User: The target is a nucleotidyltransferase domain-containing protein from Sporomusaceae, possibly just one domain of it, and the binder is a helical miniprotein of 86 residues.

Target: MTHYQALGPITDYLVKNYSPEKIIVFGSCARRAVRPHSDIDLCLVLPAADKRQLRAEIGRGLMELVDYDVDLIIMTPEEWERDAYRSGTFAGLIREKGVVLYG

Starting binder: MSPETLEEFARLVQRYVELNREEGEEGSESARRERRAVFEEIIRFLRENLPDDEFVQNFLEYISPERSSGAIALFLENLLEVLQQQ

This is the structural model for those sequences.
Amino acid sequence: MTHYQALGPITDYLVKNYSPEKIIVFGSCARRAVRPHSDIDLCLVLPAADKRQLRAEIGRGLMELVDYDVDLIIMTPEEWERDAYRSGTFAGLIREKGVVLYG
Amino acid sequence: MSPETLEEFARLVQRYVELNREEGEEGSESARRERRAVFEEIIRFLRENLPDDEFVQNFLEYISPERSSGAIALFLENLLEVLQQQ
Repeated sequence: MTHYQALGPITDYLVKNYSPEKIIVFGSCARRAVRPHSDIDLCLVLPAADKRQLRAEIGRGLMELVDYDVDLIIMTPEEWERDAYRSGTFAGLIREKGVVLYG
Repeated sequence: MSPETLEEFARLVQRYVELNREEGEEGSESARRERRAVFEEIIRFLRENLPDDEFVQNFLEYISPERSSGAIALFLENLLEVLQQQ
């Protein structure tokens, strides 16, 4: 299973279990420039009271699903609306350089 | 911001990018250790020299040592580009 083939199962799992508003892949997967040891860099937009706890929970589920390291960034819808359409922000880079997988 | 401050940040970012490339191409544990040390130096540099810049504040809000090194390189290069345009 390649990095690119893993994106569908990851997306389906996240949508089913967490109902996110948006899933975006960025980094080498979005540029289609992966190497064998590349991480899958994902941004997940959803409400979260405790991002660190949620990231750890999701990470454990993804480790059982795919053999790739997934670097997950969680942003709330409010943070995404604040930043994603401003050039130069963290979210702005993700929006500009990423590929929307869901939402 | 002073040209000297921007030039020093650029030097640190370039060092990070070079170490990230060396780590990826060579599997070098010493490059990995150096890369991590340079990351910490960059974070200190930004907090000490550019604490009030809105894009630096935004970057520091989301960046962490646990990010993939490729993602860190992308965000650092973006921040450098933004600061160079100010």

What is the site like?

Expert: The target offers a hydrophobic patch of Phe26, Ile73, Phe90, Leu93 and Ile94, bordered by charged residues. The binder covers it with helices 3 and 4, placing Phe75 in the middle and Tyr62 at the edge. All structures and outcomes here are computed predictions, not measurements.

User: What happens with methionine in place of Leu74 and phenylalanine in place of Asn78, in binder helix 4?

Expert: The mutant comes out far behind in the prediction. Both positions still touch target Leu93, with Met74 also reaching Phe26 and Phe78 reaching Gly88. But binder Tyr62 loses its hydrogen bond to target Arg82, and binder Ile63 leaves target Phe90, so the added bulk may unsettle the neighbouring helix.

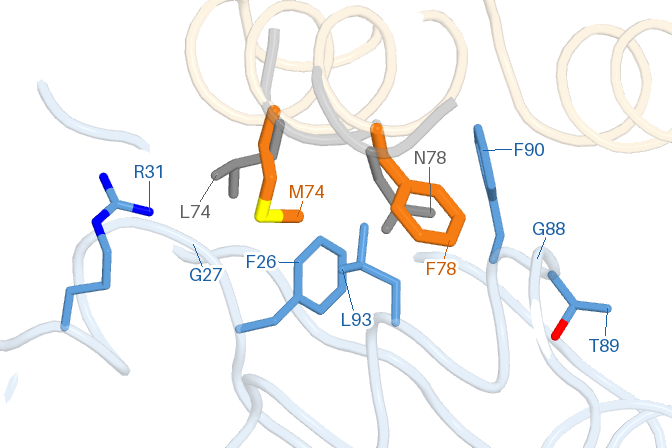
Phe78 and Met74 near target Phe26, Gly88 and Leu93, with old side chains gray, new ones orange and target residues blue. These views use one predicted model apiece and draw its polar contacts as dashes; the discussion ignores those that don't recur across predictions.

User: What about aspartate in place of Glu66, asparagine in place of Arg67, leucine in place of Ala71 and tyrosine in place of Phe75?

Expert: The modelled interface deteriorates. Asp66 stays peripheral, and Asn67 trades a salt bridge with target Asp71 for a hydrogen bond. Leu71 reaches target Phe26 and Phe90, but Tyr75, hydrogen-bonded to the Phe90 backbone, gives up Phe26, Ile73 and Ile94. A hydroxyl may suit this greasy patch poorly.

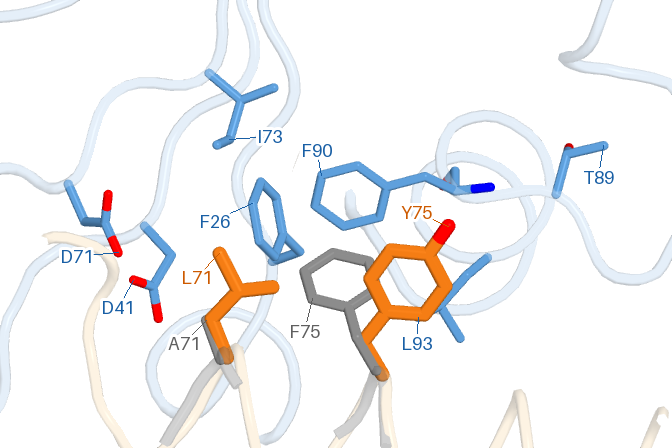
Tyrosine at 75 and leucine at 71, with target Phe26, Ile73, Phe90 and Leu93.

User: And aspartate in place of Glu25, with tyrosine in place of Ala71?

Expert: The calculation strongly disfavors it and cannot place the binder reliably. In the parent sequence, Glu25 has no lasting contact, while Ala71 grazes target Phe26, Asp41 and Asp71. A large ring may not fit there.

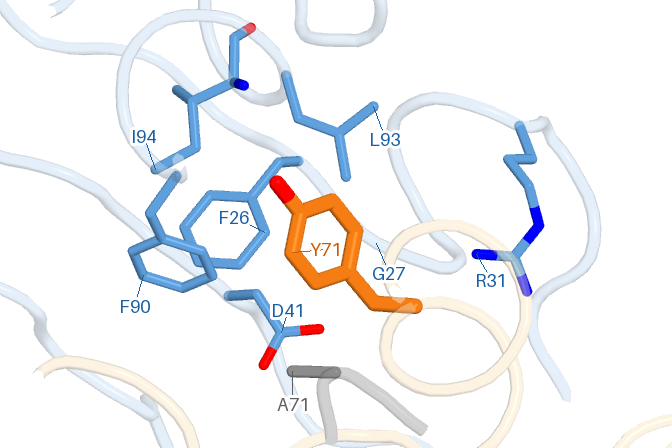
Tyrosine at 71, with target Phe26, Asp41 and Phe90.

User: How does tryptophan in place of Glu25 fare with aspartate in place of Tyr62?

Expert: It falls far behind in the prediction, with no trustworthy pose. Binder Tyr62 lies against target Met75 and Phe90 and hydrogen-bonds to Glu79 and Arg82. Aspartate removes that ring and would put negative charge near Glu79, a plausible cause, though Trp25 is not tested separately.

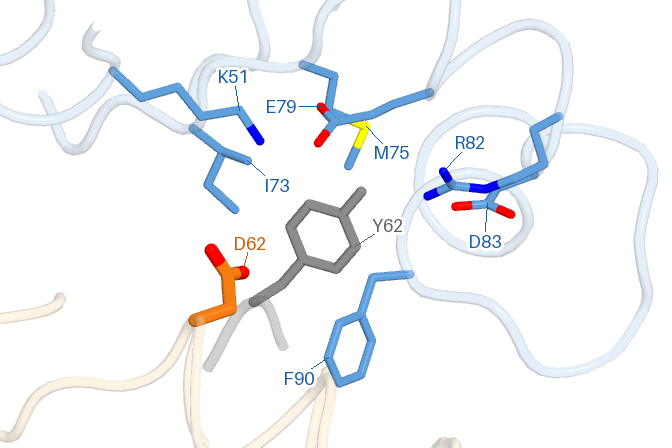
Aspartate at 62, with target Met75, Glu79, Arg82 and Phe90.

User: Suppose we put isoleucine in place of Phe55, leucine in place of Arg67, methionine in place of Phe75 and alanine in place of Asn78?

Expert: The modelled interface deteriorates sharply. Ile55 and Ala78 keep their contacts with target Gly88 and Leu93, respectively. Leu67 cannot form the salt bridge to target Asp71, and Met75 covers only Phe90 and Leu93 of the patch. Binder Glu61 also loses its salt bridge to target Arg82, so several losses may add up.

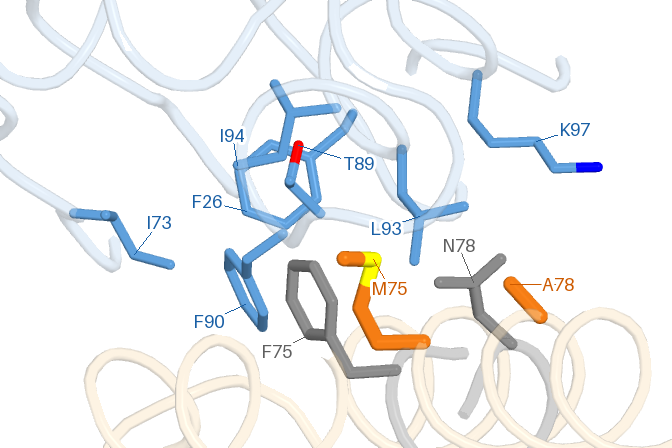
Methionine at 75 and alanine at 78, with target Phe26, Phe90 and Leu93.

User: What of glutamine in place of Glu25, leucine in place of Asn58, valine in place of Leu74 and isoleucine in place of Phe75?

Expert: This mutant is heavily disfavored by the calculation, and its placement is uncertain. Binder Asn58 hydrogen-bonds to target Asp83 and the Phe90 backbone, which a leucine side chain cannot do. Val74 and Ile75 probably also offer the patch less surface.

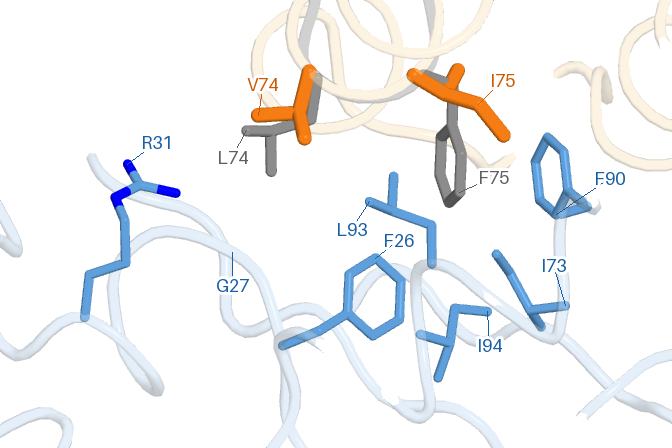
Isoleucine at 75 and valine at 74, laid onto the parent's pose beside target Phe26, Phe90 and Leu93.

User: And aspartate in place of each of Glu25, Leu74 and Asn78, plus threonine in place of Val82?

Expert: The prediction puts it far behind, without a settled pose. Binder Leu74 and Asn78 rest on target Leu93, and binder Val82 on target Gly88. Carboxylates against a leucine would lose water without gaining a partner, which likely contributes.

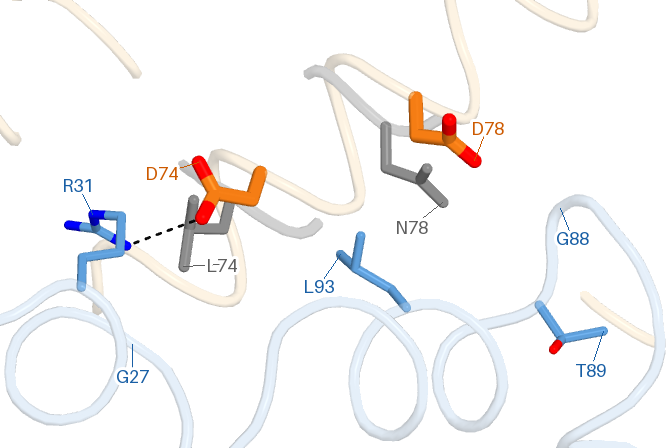
Aspartates at 74 and 78, with target Gly88, Thr89 and Leu93.

User: What does arginine in place of Glu61 do alongside tyrosine in place of Phe75?

Expert: The modelled interface deteriorates greatly. Arg61 replaces the salt bridge to target Arg82 with a like-charge encounter. Tyr75 again bonds to the target's Phe90 backbone and abandons Phe26, Ile73 and Ile94. In both Tyr75 mutants, binder Phe59 and Ile63 come off Phe90, suggesting that the hydroxyl disturbs the surrounding packing.

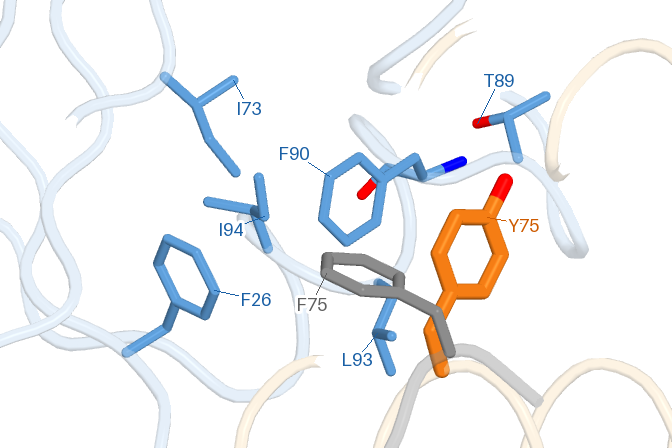
Tyrosine at 75, with target Phe26, Ile73, Phe90 and Ile94.

User: How about lysine in place of Glu25, tryptophan in place of Ile63, alanine in place of Arg67 and serine in place of Phe75?

Expert: It is strongly disfavored, and the calculation yields no dependable complex. Ser75 removes the central ring, Ala67 removes the charge paired with target Asp71, and Trp63 adds bulk where isoleucine meets target Phe90. Any of these could be responsible.

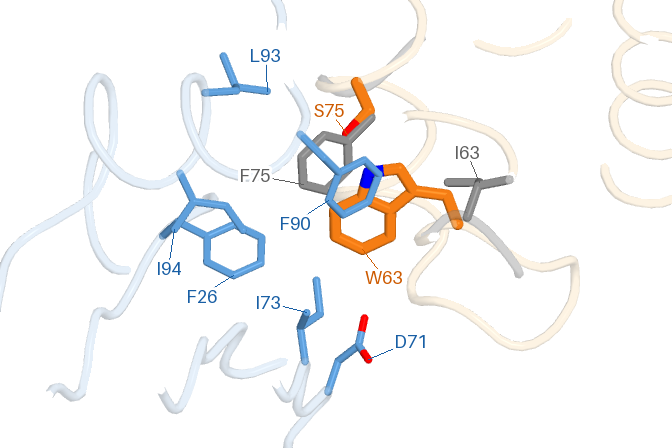
Serine at 75 and tryptophan at 63, laid onto the parent's pose beside target Phe26, Ile73 and Phe90.

User: What about lysine in place of Glu23 and methionine in place of Leu74?

Expert: This mutant comes out ahead in the prediction and becomes the parent sequence. Flexible Met74 keeps target Leu93 and extends to Phe26. Position 23 has no persistent contact before or after, though its charge could matter, so neither change gets sole credit. The result hints that Phe78 is the liability in the earlier Met74 mutant.

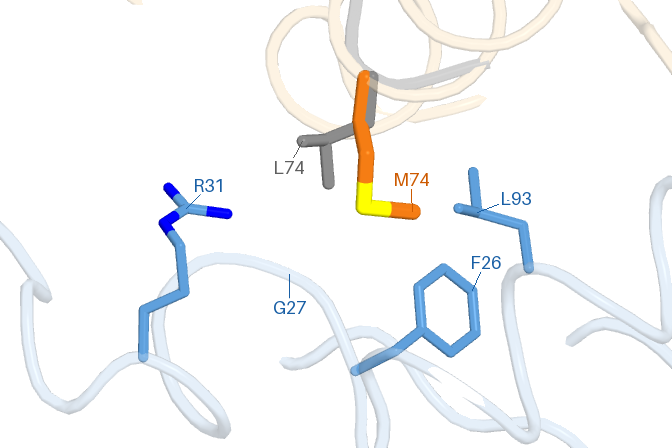
Methionine at 74, with target Phe26 and Leu93.

User: From there, what of isoleucine in place of both Phe59 and Asn78?

Expert: The modelled interface deteriorates badly, leaving no reliable pose. In the parent sequence, Phe59 meets target Phe90 and Asn78 meets target Leu93. Losing the aromatic pairing may matter, as may adding two beta-branched side chains to helices.

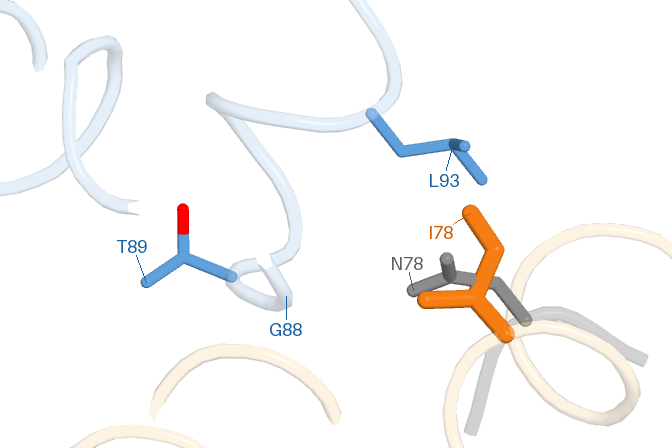
Isoleucine at 78, laid onto the parent's pose beside target Gly88, Thr89 and Leu93.

User: And aspartate in place of Asn58, with histidine in place of Arg67?

Expert: The calculation disfavors the pair. Asp58 keeps the hydrogen bond to the target's Phe90 backbone, but now faces Asp83 with a like charge instead of donating a hydrogen bond. His67 retains target Ile73 without the salt bridge to Asp71, and binder Tyr62 loses its bond to target Glu79. Repulsion at 58 is a reasonable suspect.

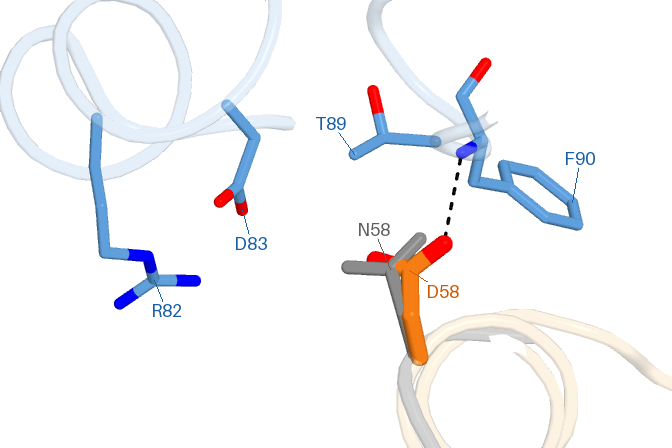
Aspartate at 58, with target Asp83, Thr89 and Phe90.

User: What happens with aspartate in place of Glu26, leucine in place of Ile63, methionine in place of Glu66 and leucine in place of Phe75?

Expert: The mutant comes out behind in the prediction. Asp26 lets go of target His37, and Leu63 only brushes target Phe90. Leu75 withdraws from target Phe26, Ile73 and Ile94, while Met66 moves onto Phe26, Ile73 and Phe90. That may compensate partly, but binder Asn58 loses its hold on target Thr89 and Phe90.

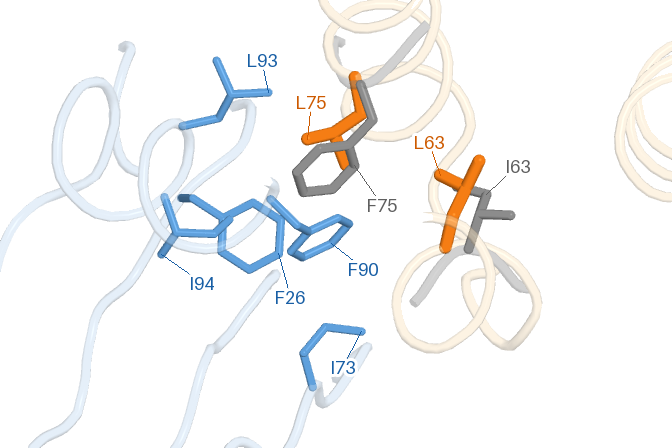
Leucines at 75 and 63, with target Phe26, Ile73 and Phe90.

User: And phenylalanine in place of Arg67, with leucine in place of Phe75?

Expert: Here the modelled interface deteriorates steeply. Phe67 touches target Ile73 and Phe90 but forfeits the Asp71 salt bridge. Leu75 again reaches only target Phe90 and Leu93, and binder Met74 slips off Leu93. The new ring apparently cannot make up for these losses.

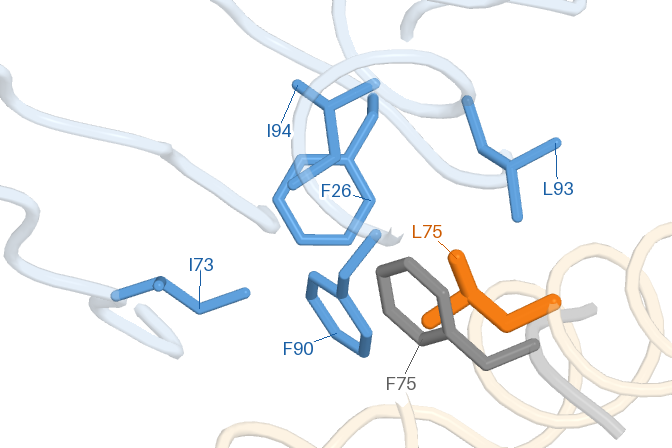
Leucine at 75, with target Phe26, Ile73, Phe90 and Leu93.

User: How does lysine in place of Arg67 do with aspartate in place of Asn78?

Expert: It trails far behind in the prediction, with no credible placement. Lysine preserves the charge facing target Asp71, so suspicion falls more on Asp78 beside target Leu93. Both mutants carrying Asp78 lack a pose, although neither isolates it.

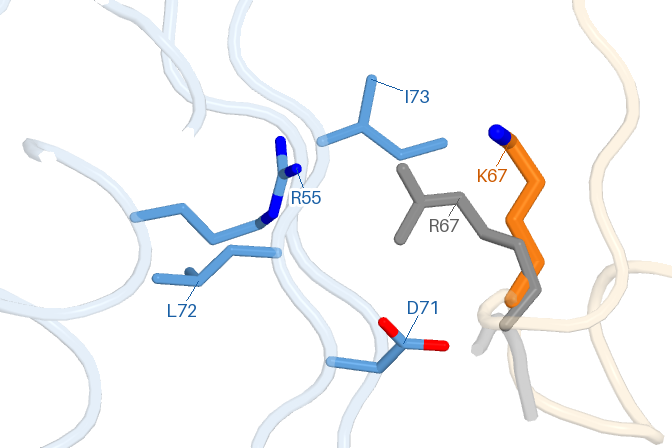
Lysine at 67, with target Arg55, Asp71 and Ile73.

User: What about aspartate in place of Gly24, threonine in place of Glu26, lysine in place of Glu61 and histidine in place of Arg67?

Expert: The modelled interface improves, making this the parent sequence. The binder shifts, and helix 1 settles against a target loop. Where Gly24 only skims target Arg35, Asp24 lies against Arg35 and Ser38 and makes a backbone hydrogen bond with His37. Binder Lys23 now bonds to the His37 backbone and forms a salt bridge with target Asp39.

Thr26, Lys61 and His67 make little or no contact, and the salt bridges to target Asp71, Arg82 and Arg86 disappear. The loop contacts seem to outweigh those losses, though no single change can be credited.

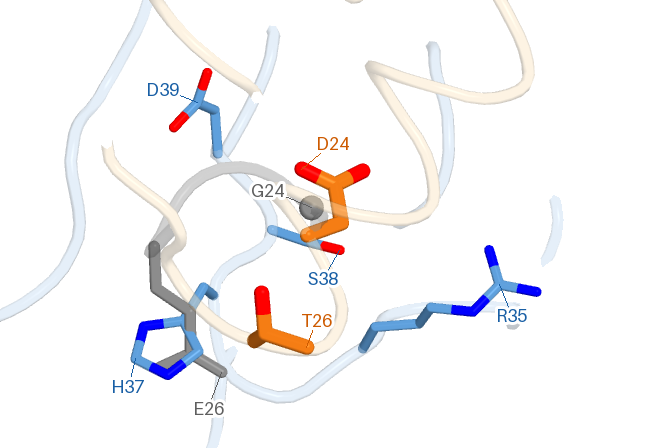
Aspartate at 24 and threonine at 26, with target Arg35, His37, Ser38 and Asp39 and the old binder laid onto the new pose.

User: What follows from tyrosine in place of Arg32 and phenylalanine in place of Met74?

Expert: The calculation disfavors this by a wide margin. Tyr32 loses only a faint contact with target Asp69. In the shifted pose, however, binder Met74 has taken over the patch, touching target Phe26, Phe90, Leu93, Ile94 and Lys97. Phe74 keeps just Leu93 and Lys97, perhaps because a rigid ring cannot follow methionine's path.

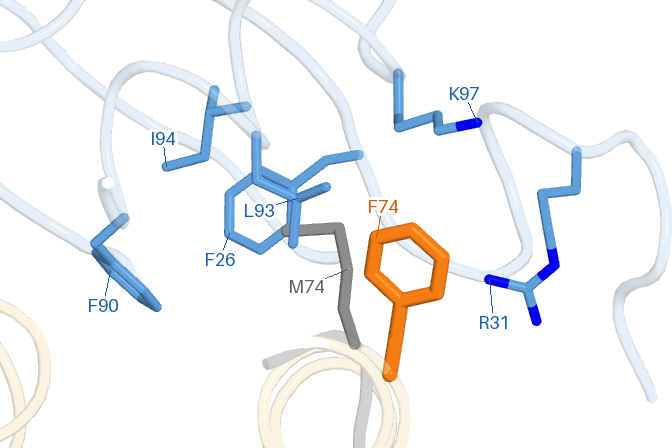
Phenylalanine at 74, with target Phe26, Phe90, Leu93, Ile94 and Lys97.

User: And alanine in place of both Ile43 and Ser69?

Expert: The mutant is about level in the prediction, and the parent sequence stays. Position 43 makes no regular target contact either way. Ala69 loses serine's hydrogen bond to target Asp39, which therefore appears dispensable.

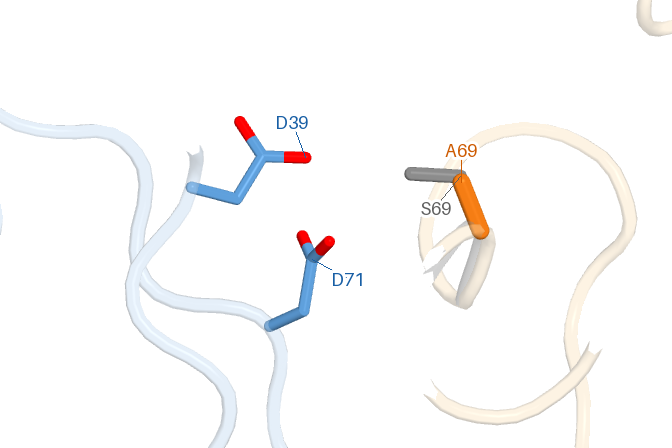
Alanine at 69, with target Asp39 and Asp71.

User: What about phenylalanine in place of Arg21, threonine in place of Asp24, arginine in place of Glu25 and arginine in place of Gly70?

Expert: It comes out far behind in the prediction. Positions 21, 24 and 25 all leave the target loop, breaking binder Glu25's salt bridge with target Arg35, and Arg70 brings positive charge near that same arginine. Binder Lys23 detaches too. The pose shifts and some older contacts return, but they apparently cannot replace the loop.

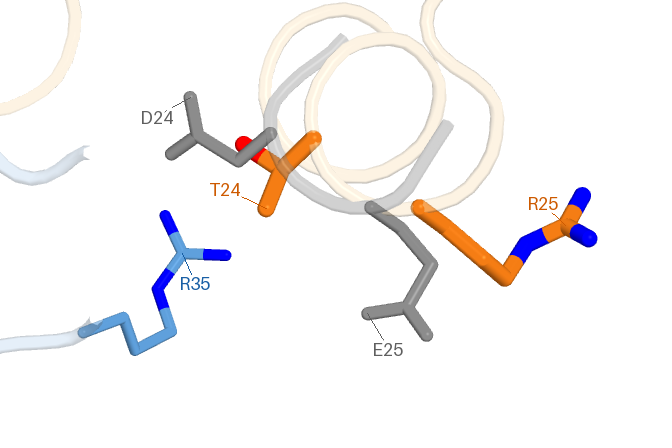
Threonine at 24 and arginine at 25, with target Arg35 and the old binder laid onto the new pose.

User: Which design is best overall?

Expert: The one carrying Lys23, Asp24, Thr26, Lys61, His67 and Met74. It is far ahead of the start in the prediction, with a confidently modelled interface.

Final binder: MSPETLEEFARLVQRYVELNREKDETGSESARRERRAVFEEIIRFLRENLPDDEFVQNFLKYISPEHSSGAIAMFLENLLEVLQQQ

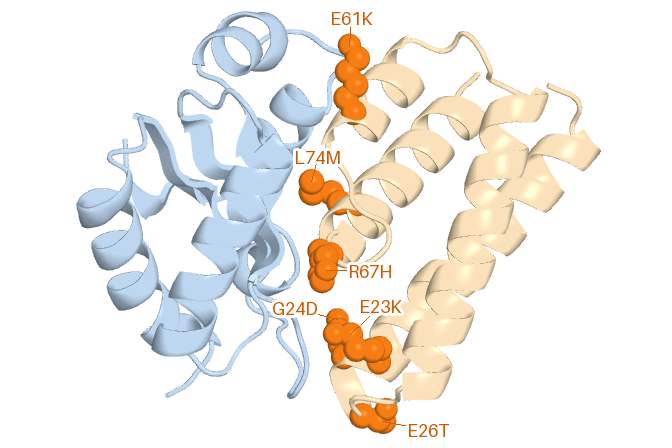
The final complex, with the target pale blue, the binder pale orange and side chains that differ from the start as orange spheres.

User: So what does this target want from a binder?

Expert: The predictions favor a covered hydrophobic patch and a polar grip on the loop from target Arg35 to Asp39. On the patch, they favor flexible methionine at binder position 74, a small residue at 71 and aromatic rings at 59 and 62. Asparagine suits 58, where it bonds to target Asp83 and the Phe90 backbone, and also 78, beside target Leu93. Phe75 is best retained, since every mutant replacing it falls behind in the original pose.

At the loop, they favor binder Asp24 and Glu25 near target Arg35, with binder Lys23 paired to target Asp39. The original salt bridges at the rim appear expendable once this grip forms.

They disfavor acids at binder positions 58, 62, 74 and 78, large rings at 71, 74 and 78, and added positive charge facing target Arg35. Because every mutant combines changes, these single-position preferences remain inferences.